Interviewer: Our nanobody targets the IIA component of a glucose-subfamily PTS system from Bacillota.

Target: MIKIFKSLKNNQKNTNNVYAVVNGVSFNLEYVDDNVFSKKVMGEGVAIVPTSSEVCAPCAGVLTTLFPTGHAFGITRDDGVEILVHIGLDTVNLKGKGFTILKKKNQKVGAGEKIIKLDLNYLRNENIDYTIMIVFLDTKGKTLKLEKYGKVTAGKSIITVM

Starting design: QVQLQESGGGLVQPGGSLRLSCAASGGLSGINAMSWVRQAPGEGREWVSSIYPPVDLTFYADSVKGRFTIARDNVKNTLYLLMDSLKSDDTAVYYCAKRARDSGGEPYHHWGQGTQVTVSS

Backbone model:
């Protein structure tokens, strides 16, 4: 009874929060240099210019999509919300160079679990735009609250509440 | 189409300073990363510094961190590289670079002509 309420409150709070996937500086998705993201063709989202190399899960869920190139992954929450994390612009063309996959498709993960490791020196030397886009592909009718943009810490800073 | 023109290179003694400029026709507005890249004689191109203008976030290669500063002036549409404490190893042609897209949406790098920096010992 009381334990159930405390457990439900804690689980709901953790489930509702969507966290930054990397240390960096977040900004409005509309400023991404790719119309598919900036015009929100795939949905609302947040962009982050990373300052760290480990890309983590933004929330608890199942890795329902994990590209073999490591440039993008998708997480489906227990409530059915679908979130895409896309690393960089045109990075599928790197054919996996600069990305190390740390998890398996269909694996359960928690918020802050490391999914992809970036070789930032490689990406910088190739003059790649490695801005990361977090896109809400299916909100299941839930209301999105985008948090204030700015400096974020992987797995700790909340970017969206839903 | 953006056109990039570097200037401000020259001959300088070790420990000296230079300011490189990159004039960008078509402006610096938007979120496009801009970079300084250098190429020493007989070497490949080496990334030096980048700026992401809308978030005012700057990045530096370890070899130049603490000595070089990247900056921009959106009114003049100019990217700068302020170089202090120059070493002979900094001798190179310096290019500014911007990511651009062709009419089909395919990305490519747009480069300036370069400006020579020579640090004599």
């Amino acid at each position: 009874m009381i334990k159930i309420f405390k457990s439900l409150k804690n689980n709901q709070k953790n489930t509702n929060n969507v966290y930054a996937v990397v240390n960096g500086v977040s900004f409005n998705l509309e400023y991404v240099d790719d119309n598919v993201f900036s015009k929100k063709v795939m949905g609302e989202g947040v962009a982050i210019v990373p300052t760290s190399s480990e890309v983590c899960a933004p929330c608890a869920g199942v890795l329902t999509t994990l590209f073999p190139t490591g440039h993008a992954f998708g997480i489906t929450r227990d409530d059915g919300v679908e979130i895409l994390v896309h690393i960089g612009l045109d990075t599928v063309n790197l054919k996996g160079k600069g990305f190390t996959i740390l998890k398996k498709k269909n694996q359960k993960v928690g918020a802050g679990e490391k999914i992809i490791k970036l070789d930032l020196n490689y990406l910088r030397n190739e003059n790649i735009d490695y801005t990361i886009m977090i896109v809400f592909l299916d909100t299941k009718g839930k209301t999105l609250k985008l948090e204030k943009y700015g400096k974020v810490t992987a797995g700790k800073s909340i970017i969206t509440v839903m | 189409q953006v056109q990039l023109q570097e200037s401000g290179g020259g001959l300088v003694q070790p420990g000296g300073s230079l300011r490189l400029s990159c004039a960008a026709s078509g402006g610096l507005s938007g979120i496009n990363a801009m970079s300084w890249v250098r190429q020493a004689p007989g070497e490949g191109r080496e990334w030096v510094s980048s700026i992401y203008p809308p978030v005012d976030l700057t990045f530096y290669a370890d070899s130049v961190k603490g000595r070089f500063t990247i900056a921009r002036d959106n009114v003049k549409n100019t990217l700068y590289l302020l170089m202090d404490s120059l070493k002979s190893d900094d001798t190179a042609v310096y290019y500014c670079a911007k990511r651009a897209r062709d009419s089909g949406g395919e990305p490519y790098h747009h480069w300036g002509q370069g400006t020579q920096v020579t640090v004599s010992s």

How does it sit?

Designer: Numbering each chain sequentially, CDR2 covers target Val25, Phe27, Val49 and Thr51. CDR1 meets target Phe27, Tyr31, Asp33 and Asn127, while CDR3 arginines pair with target Asp33, Asp34 and Asp90. All structures and outcomes here are computed, not measured.

Interviewer: The first candidate is Ile31→Met, where the binder's isoleucine rests against target Phe27 and Tyr31. What happens?

Designer: Predicted binding is about the same, so the baseline stays. Methionine makes no lasting contact, suggesting those interactions matter little.

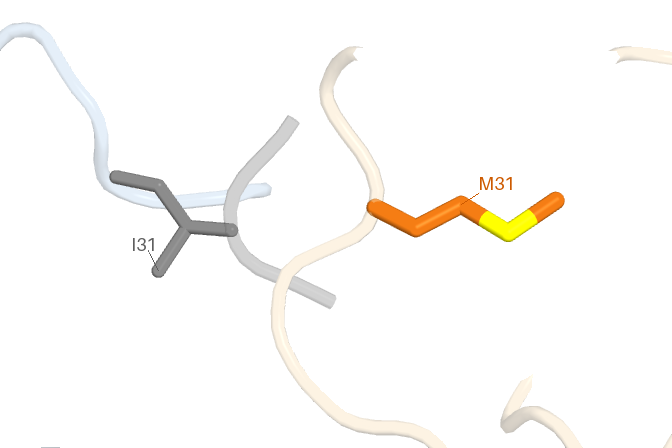
Ile31→Met, with the old side chain gray and the new orange; target residues, blue when drawn, are out of range here. These views use one predicted model apiece and draw its polar contacts as dashes; the text goes by what most predictions agree on, which may be fewer bonds.

Interviewer: What about Asn32→Ser with Ala33→Lys? The asparagine touches target Asp33, and the alanine has no steady partner.

Designer: This pair is predicted to bind far better and becomes the baseline. Ser32 hydrogen-bonds to target Asp33. Lys33 bonds to the backbone of target Asn127 and Ile128 and lies against Asp129. Lysine's reach probably helps, though neither swap is isolated.

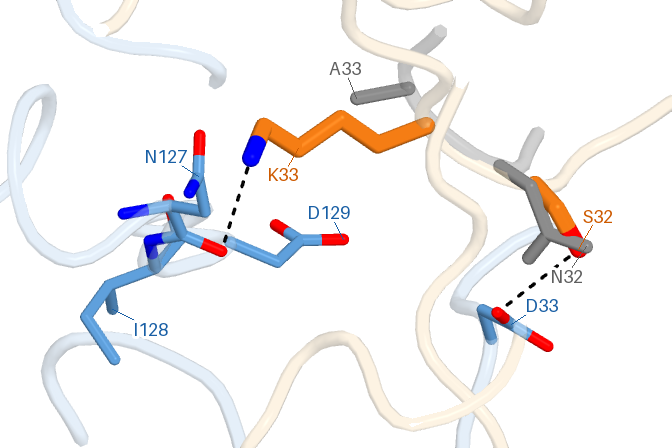
Asn32→Ser and Ala33→Lys with target Asp33, Asn127, Ile128 and Asp129.

Interviewer: And Ser35→Lys, where the serine just grazes target Asn127?

Designer: It is computed to be strongly unfavorable. No reliable pose emerges, perhaps because a long, charged side chain cannot fit there.

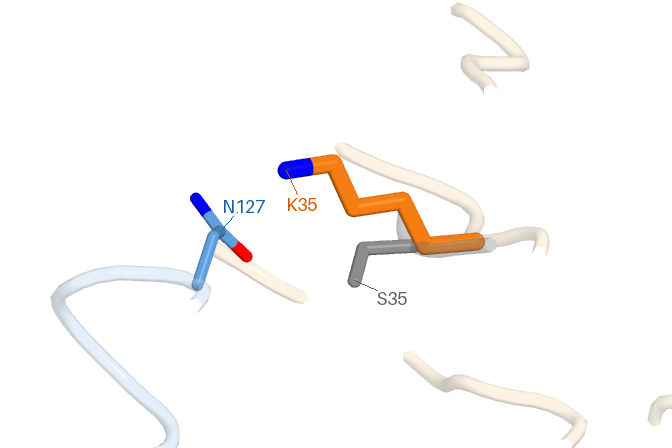
Ser35→Lys with target Asn127.

Interviewer: Binder Phe59 leans on target Val49. How does Phe59→Arg fare?

Designer: Predicted binding is far worse, and the nanobody cannot be placed confidently. A charge is probably a poor substitute for a ring against nonpolar valine.

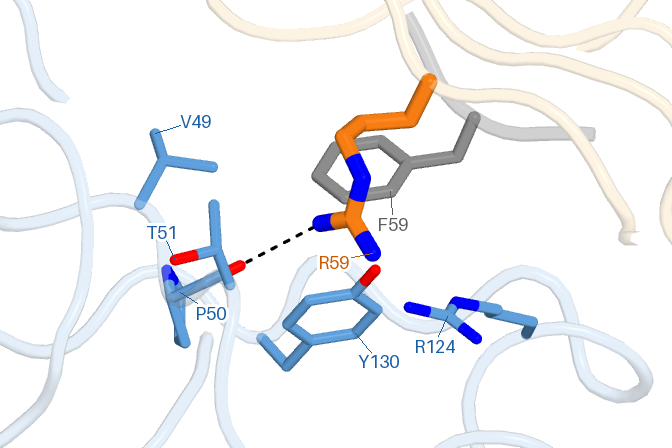
Phe59→Arg with target Val49, Pro50, Thr51, Arg124 and Tyr130.

Interviewer: Take Arg101→Lys. The arginine forms a salt bridge with target Asp34 and bonds to the backbone of Asp33.

Designer: That is computed to be roughly neutral and is not kept. Lysine pairs with target Asp33, so either positive residue seems to suit this acidic loop.

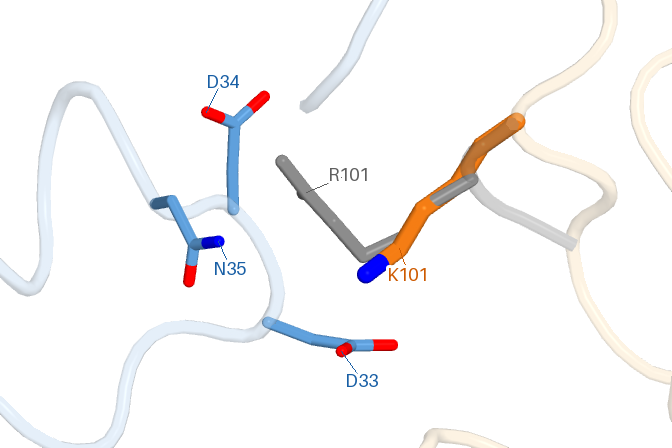
Arg101→Lys with target Asp33, Asp34 and Asn35.

Interviewer: What of Tyr108→Ser, at a CDR3 position without a stable target contact?

Designer: Predicted binding hardly moves, and the baseline stands. Serine also stays clear of the target, and small contact shifts elsewhere apparently count for little.

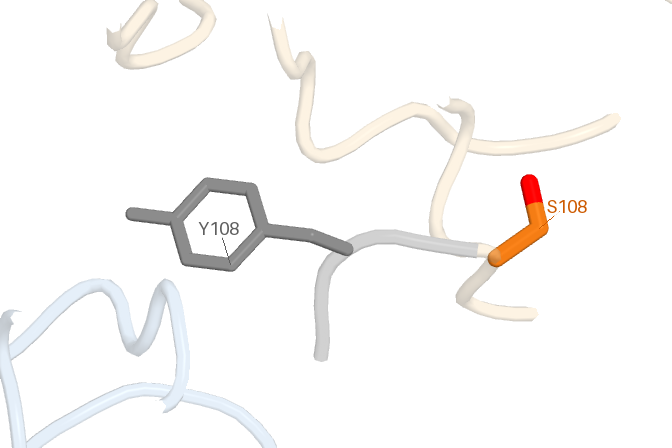
Tyr108→Ser, with no target residue close enough to draw.

Interviewer: Suppose Tyr52→Val comes with Arg101→Tyr. Tyr52 touches target Val49 and bonds to the backbone of target Tyr130, while Arg101 holds the acidic loop.

Designer: The candidate is predicted to bind far worse, with no dependable pose. Valine lacks the hydroxyl and tyrosine lacks the charge, so either loss could be responsible.

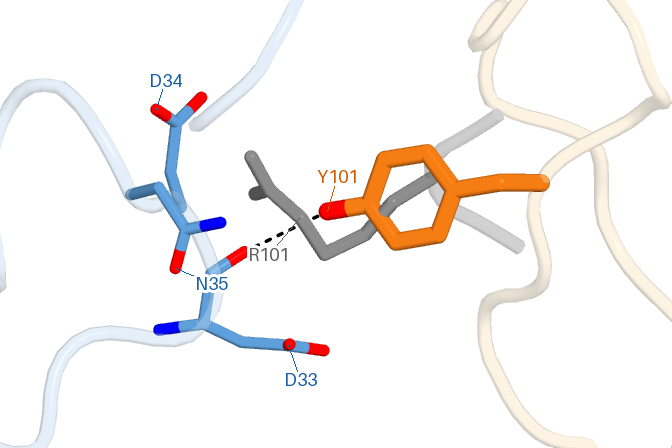
Arg101→Tyr with target Asp33, Asp34 and Asn35.

Interviewer: Binder Glu106 in CDR3 has no steady target partner. What does Glu106→Ile do?

Designer: It is computed to be favorable and joins the baseline. Isoleucine finds no partner either, but Tyr52 gains a bond to the backbone of target Ile128, and Arg99 shifts from target Asp33 and Leu89 toward Asn127 and Ile128. The effect looks indirect; shedding a negative charge near an acidic surface may help.

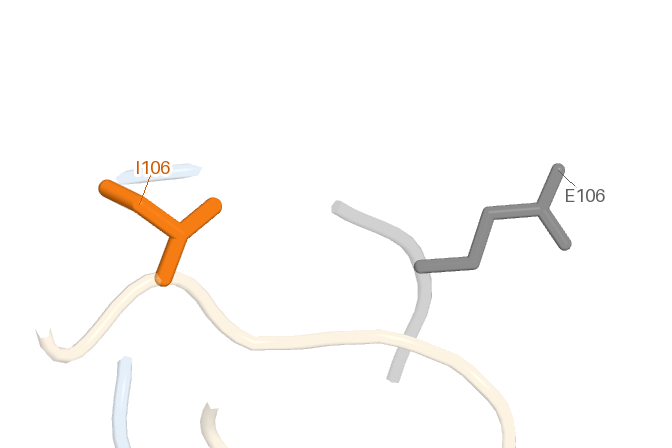
Glu106→Ile, with no target residue close enough to draw.

Interviewer: Consider Tyr52→Arg with Arg99→His. Tyr52 now contacts target Val49 and Ile128 through Tyr130, and Arg99 contacts target Glu126 through Ile128.

Designer: Together they are computed to be highly unfavorable. Without a trustworthy pose, I can only infer that disturbing both grips on that stretch of the target is costly.

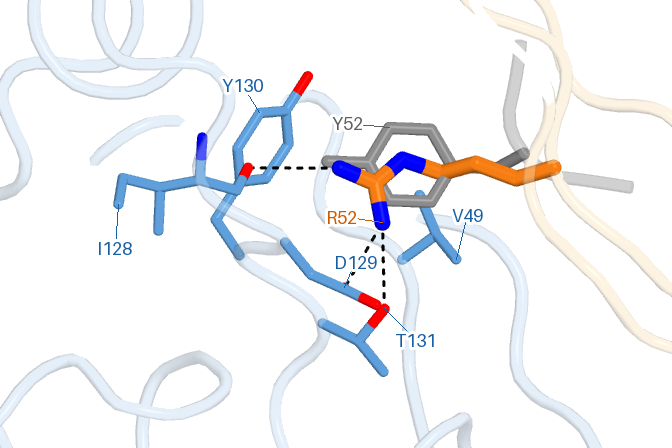
Tyr52→Arg with target Val49 and Ile128 through Thr131.

Interviewer: How about Ile31→Val with Arg101→Ser? The isoleucine touches target Tyr31 and Asp33, and the arginine pairs with target Asp34 and Asp90.

Designer: This one is predicted to bind worse. Valine keeps the same contacts, but serine makes none, and Arg99 swings back toward target Asp33. The lost salt bridges are the likelier cause, although the swaps come together.

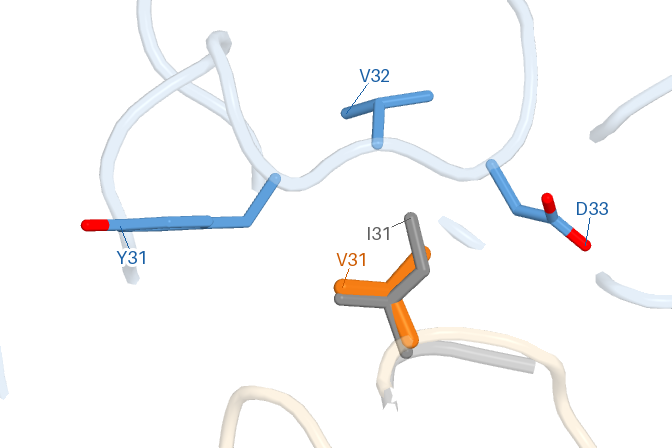
Ile31→Val with target Tyr31, Val32 and Asp33.

Interviewer: And Lys33→Ile with Arg99→Lys? Lys33 bonds to target Asn127 and touches Asp129, while Arg99 lies along target Glu126 through Ile128.

Designer: Predicted binding is much worse. Ile33 retains only the contact with target Asp129, Lys99 pairs with target Asp90, and Tyr52 loses its bonds to the target backbone. Isoleucine's side chain cannot donate hydrogen bonds, which may loosen the hold on that loop.

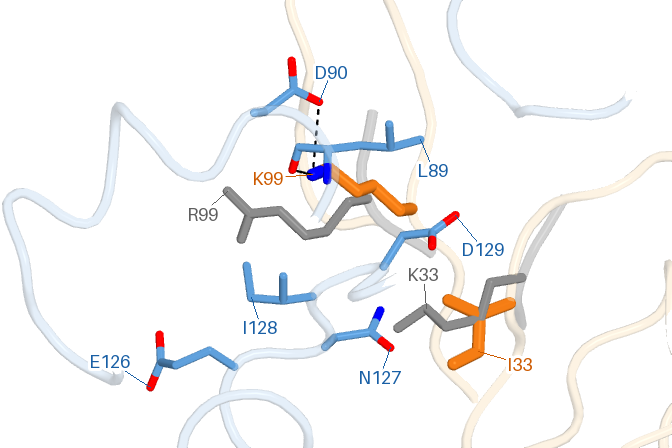
Lys33→Ile and Arg99→Lys with target Leu89, Asp90 and Glu126 through Asp129.

Interviewer: Binder Val55 covers target Val25, Phe27 and Val49, and binder Leu57 also meets Val49. What follows from Val55→Tyr with Leu57→Trp?

Designer: They are computed to be very unfavorable. Tyr55 meets target Phe27 and Tyr31, and Trp57 meets target Val25, so both leave Val49. Lys33 and Tyr52 also lose bonds to the target backbone, suggesting that the added bulk displaces the binder.

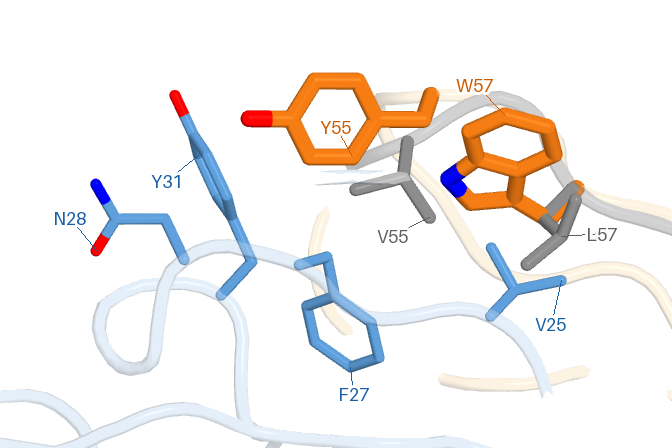
Val55→Tyr and Leu57→Trp with target Val25, Phe27, Asn28 and Tyr31.

Interviewer: What about Ser29→Ala, at a CDR1 position with no lasting target contact?

Designer: Predicted binding is essentially unchanged, so serine stays. Alanine is also off the interface, and the contacts gained and lost elsewhere appear to balance.

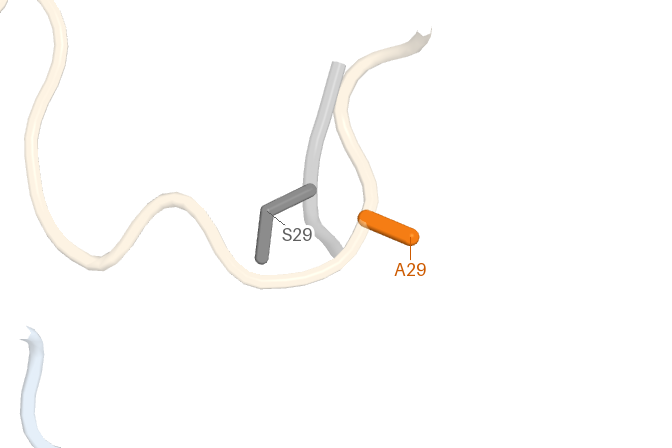
Ser29→Ala, with no target residue close enough to draw.

Interviewer: Take Ser35→Thr with Tyr52→Gln. The serine bonds to target Asn127, and the tyrosine spans target Val49 and Ile128 through Tyr130.

Designer: That candidate is predicted to bind far worse. Threonine keeps the bond, but glutamine touches only target Val49, and Lys33 loses its bonds to target Asn127. Every candidate replacing Tyr52 fares badly, which points to the tyrosine, though each carries another swap.

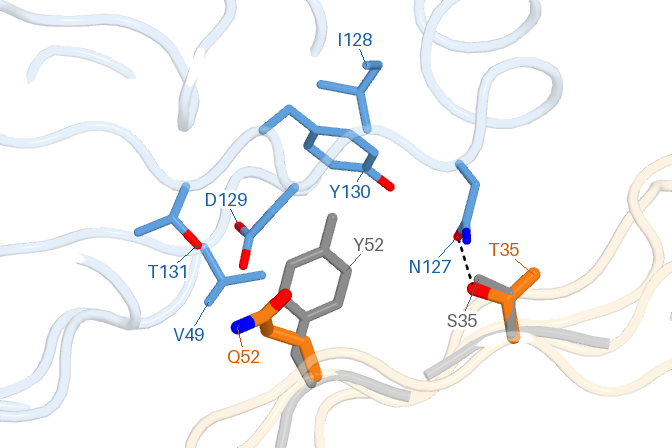
Ser35→Thr and Tyr52→Gln with target Val49 and Asn127 through Thr131.

Interviewer: And Pro53→Leu with Arg101→Lys? The CDR2 proline has no steady partner, and the arginine pairs with target Asp34 and Asp90.

Designer: The combination is computed to be favorable and becomes the baseline. Lysine keeps those salt bridges, Leu53 stays off the target, and Ser32 moves its hydrogen bond from target Asp33 to Asp129. Arg101→Lys alone is neutral on an earlier baseline, so leucine may help by reshaping CDR2, but the contacts do not settle it.

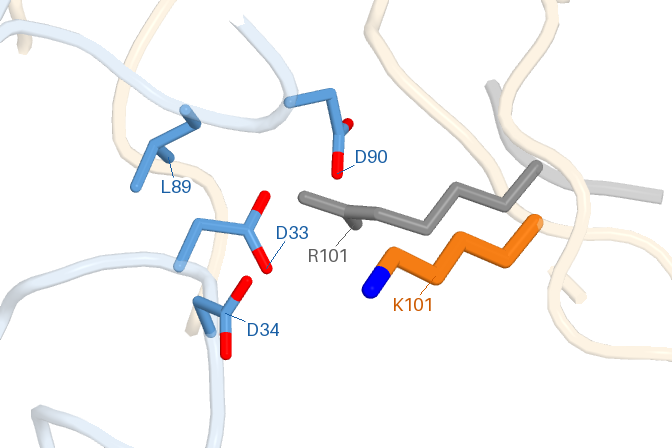
Arg101→Lys with target Asp33, Asp34, Leu89 and Asp90.

Interviewer: Which design comes out best overall?

Designer: The one carrying Asn32→Ser, Ala33→Lys, Pro53→Leu, Arg101→Lys and Glu106→Ile. It is predicted to bind far better than the start, with a confidently modelled interface.

Final design: QVQLQESGGGLVQPGGSLRLSCAASGGLSGISKMSWVRQAPGEGREWVSSIYLPVDLTFYADSVKGRFTIARDNVKNTLYLLMDSLKSDDTAVYYCAKRAKDSGGIPYHHWGQGTQVTVSS

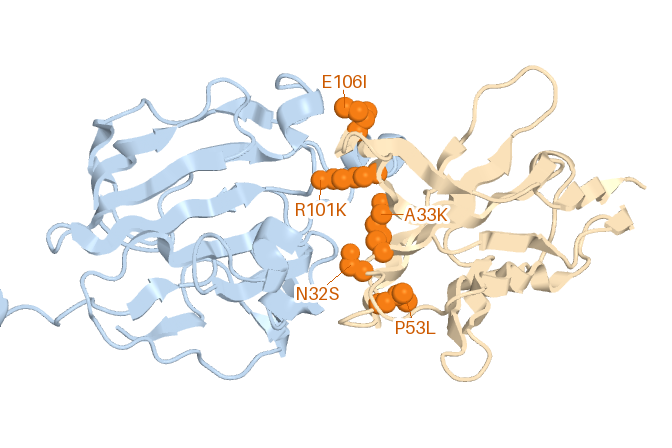
The final complex, with the target pale blue, the binder pale orange and changed side chains as orange spheres.

Interviewer: So what does this target want from a binder?

Designer: The predictions favor hydrogen bonds to the target loop from Asn127 to Tyr130, supplied by a long Lys33, an aromatic Tyr52 and small serines at 32 and 35. They favor nonpolar cover around target Val49 from Val55, Leu57 and Phe59, and positive charges at binder positions 99 and 101 facing target Asp34 and Asp90. Away from direct contact, they prefer isoleucine to glutamate at binder position 106.

They argue against lysine at binder position 35, arginine at 59, and large aromatics at 55 and 57 together. On the evidence of paired swaps, they also discourage giving up Lys33, Tyr52 or the positive charge at 101.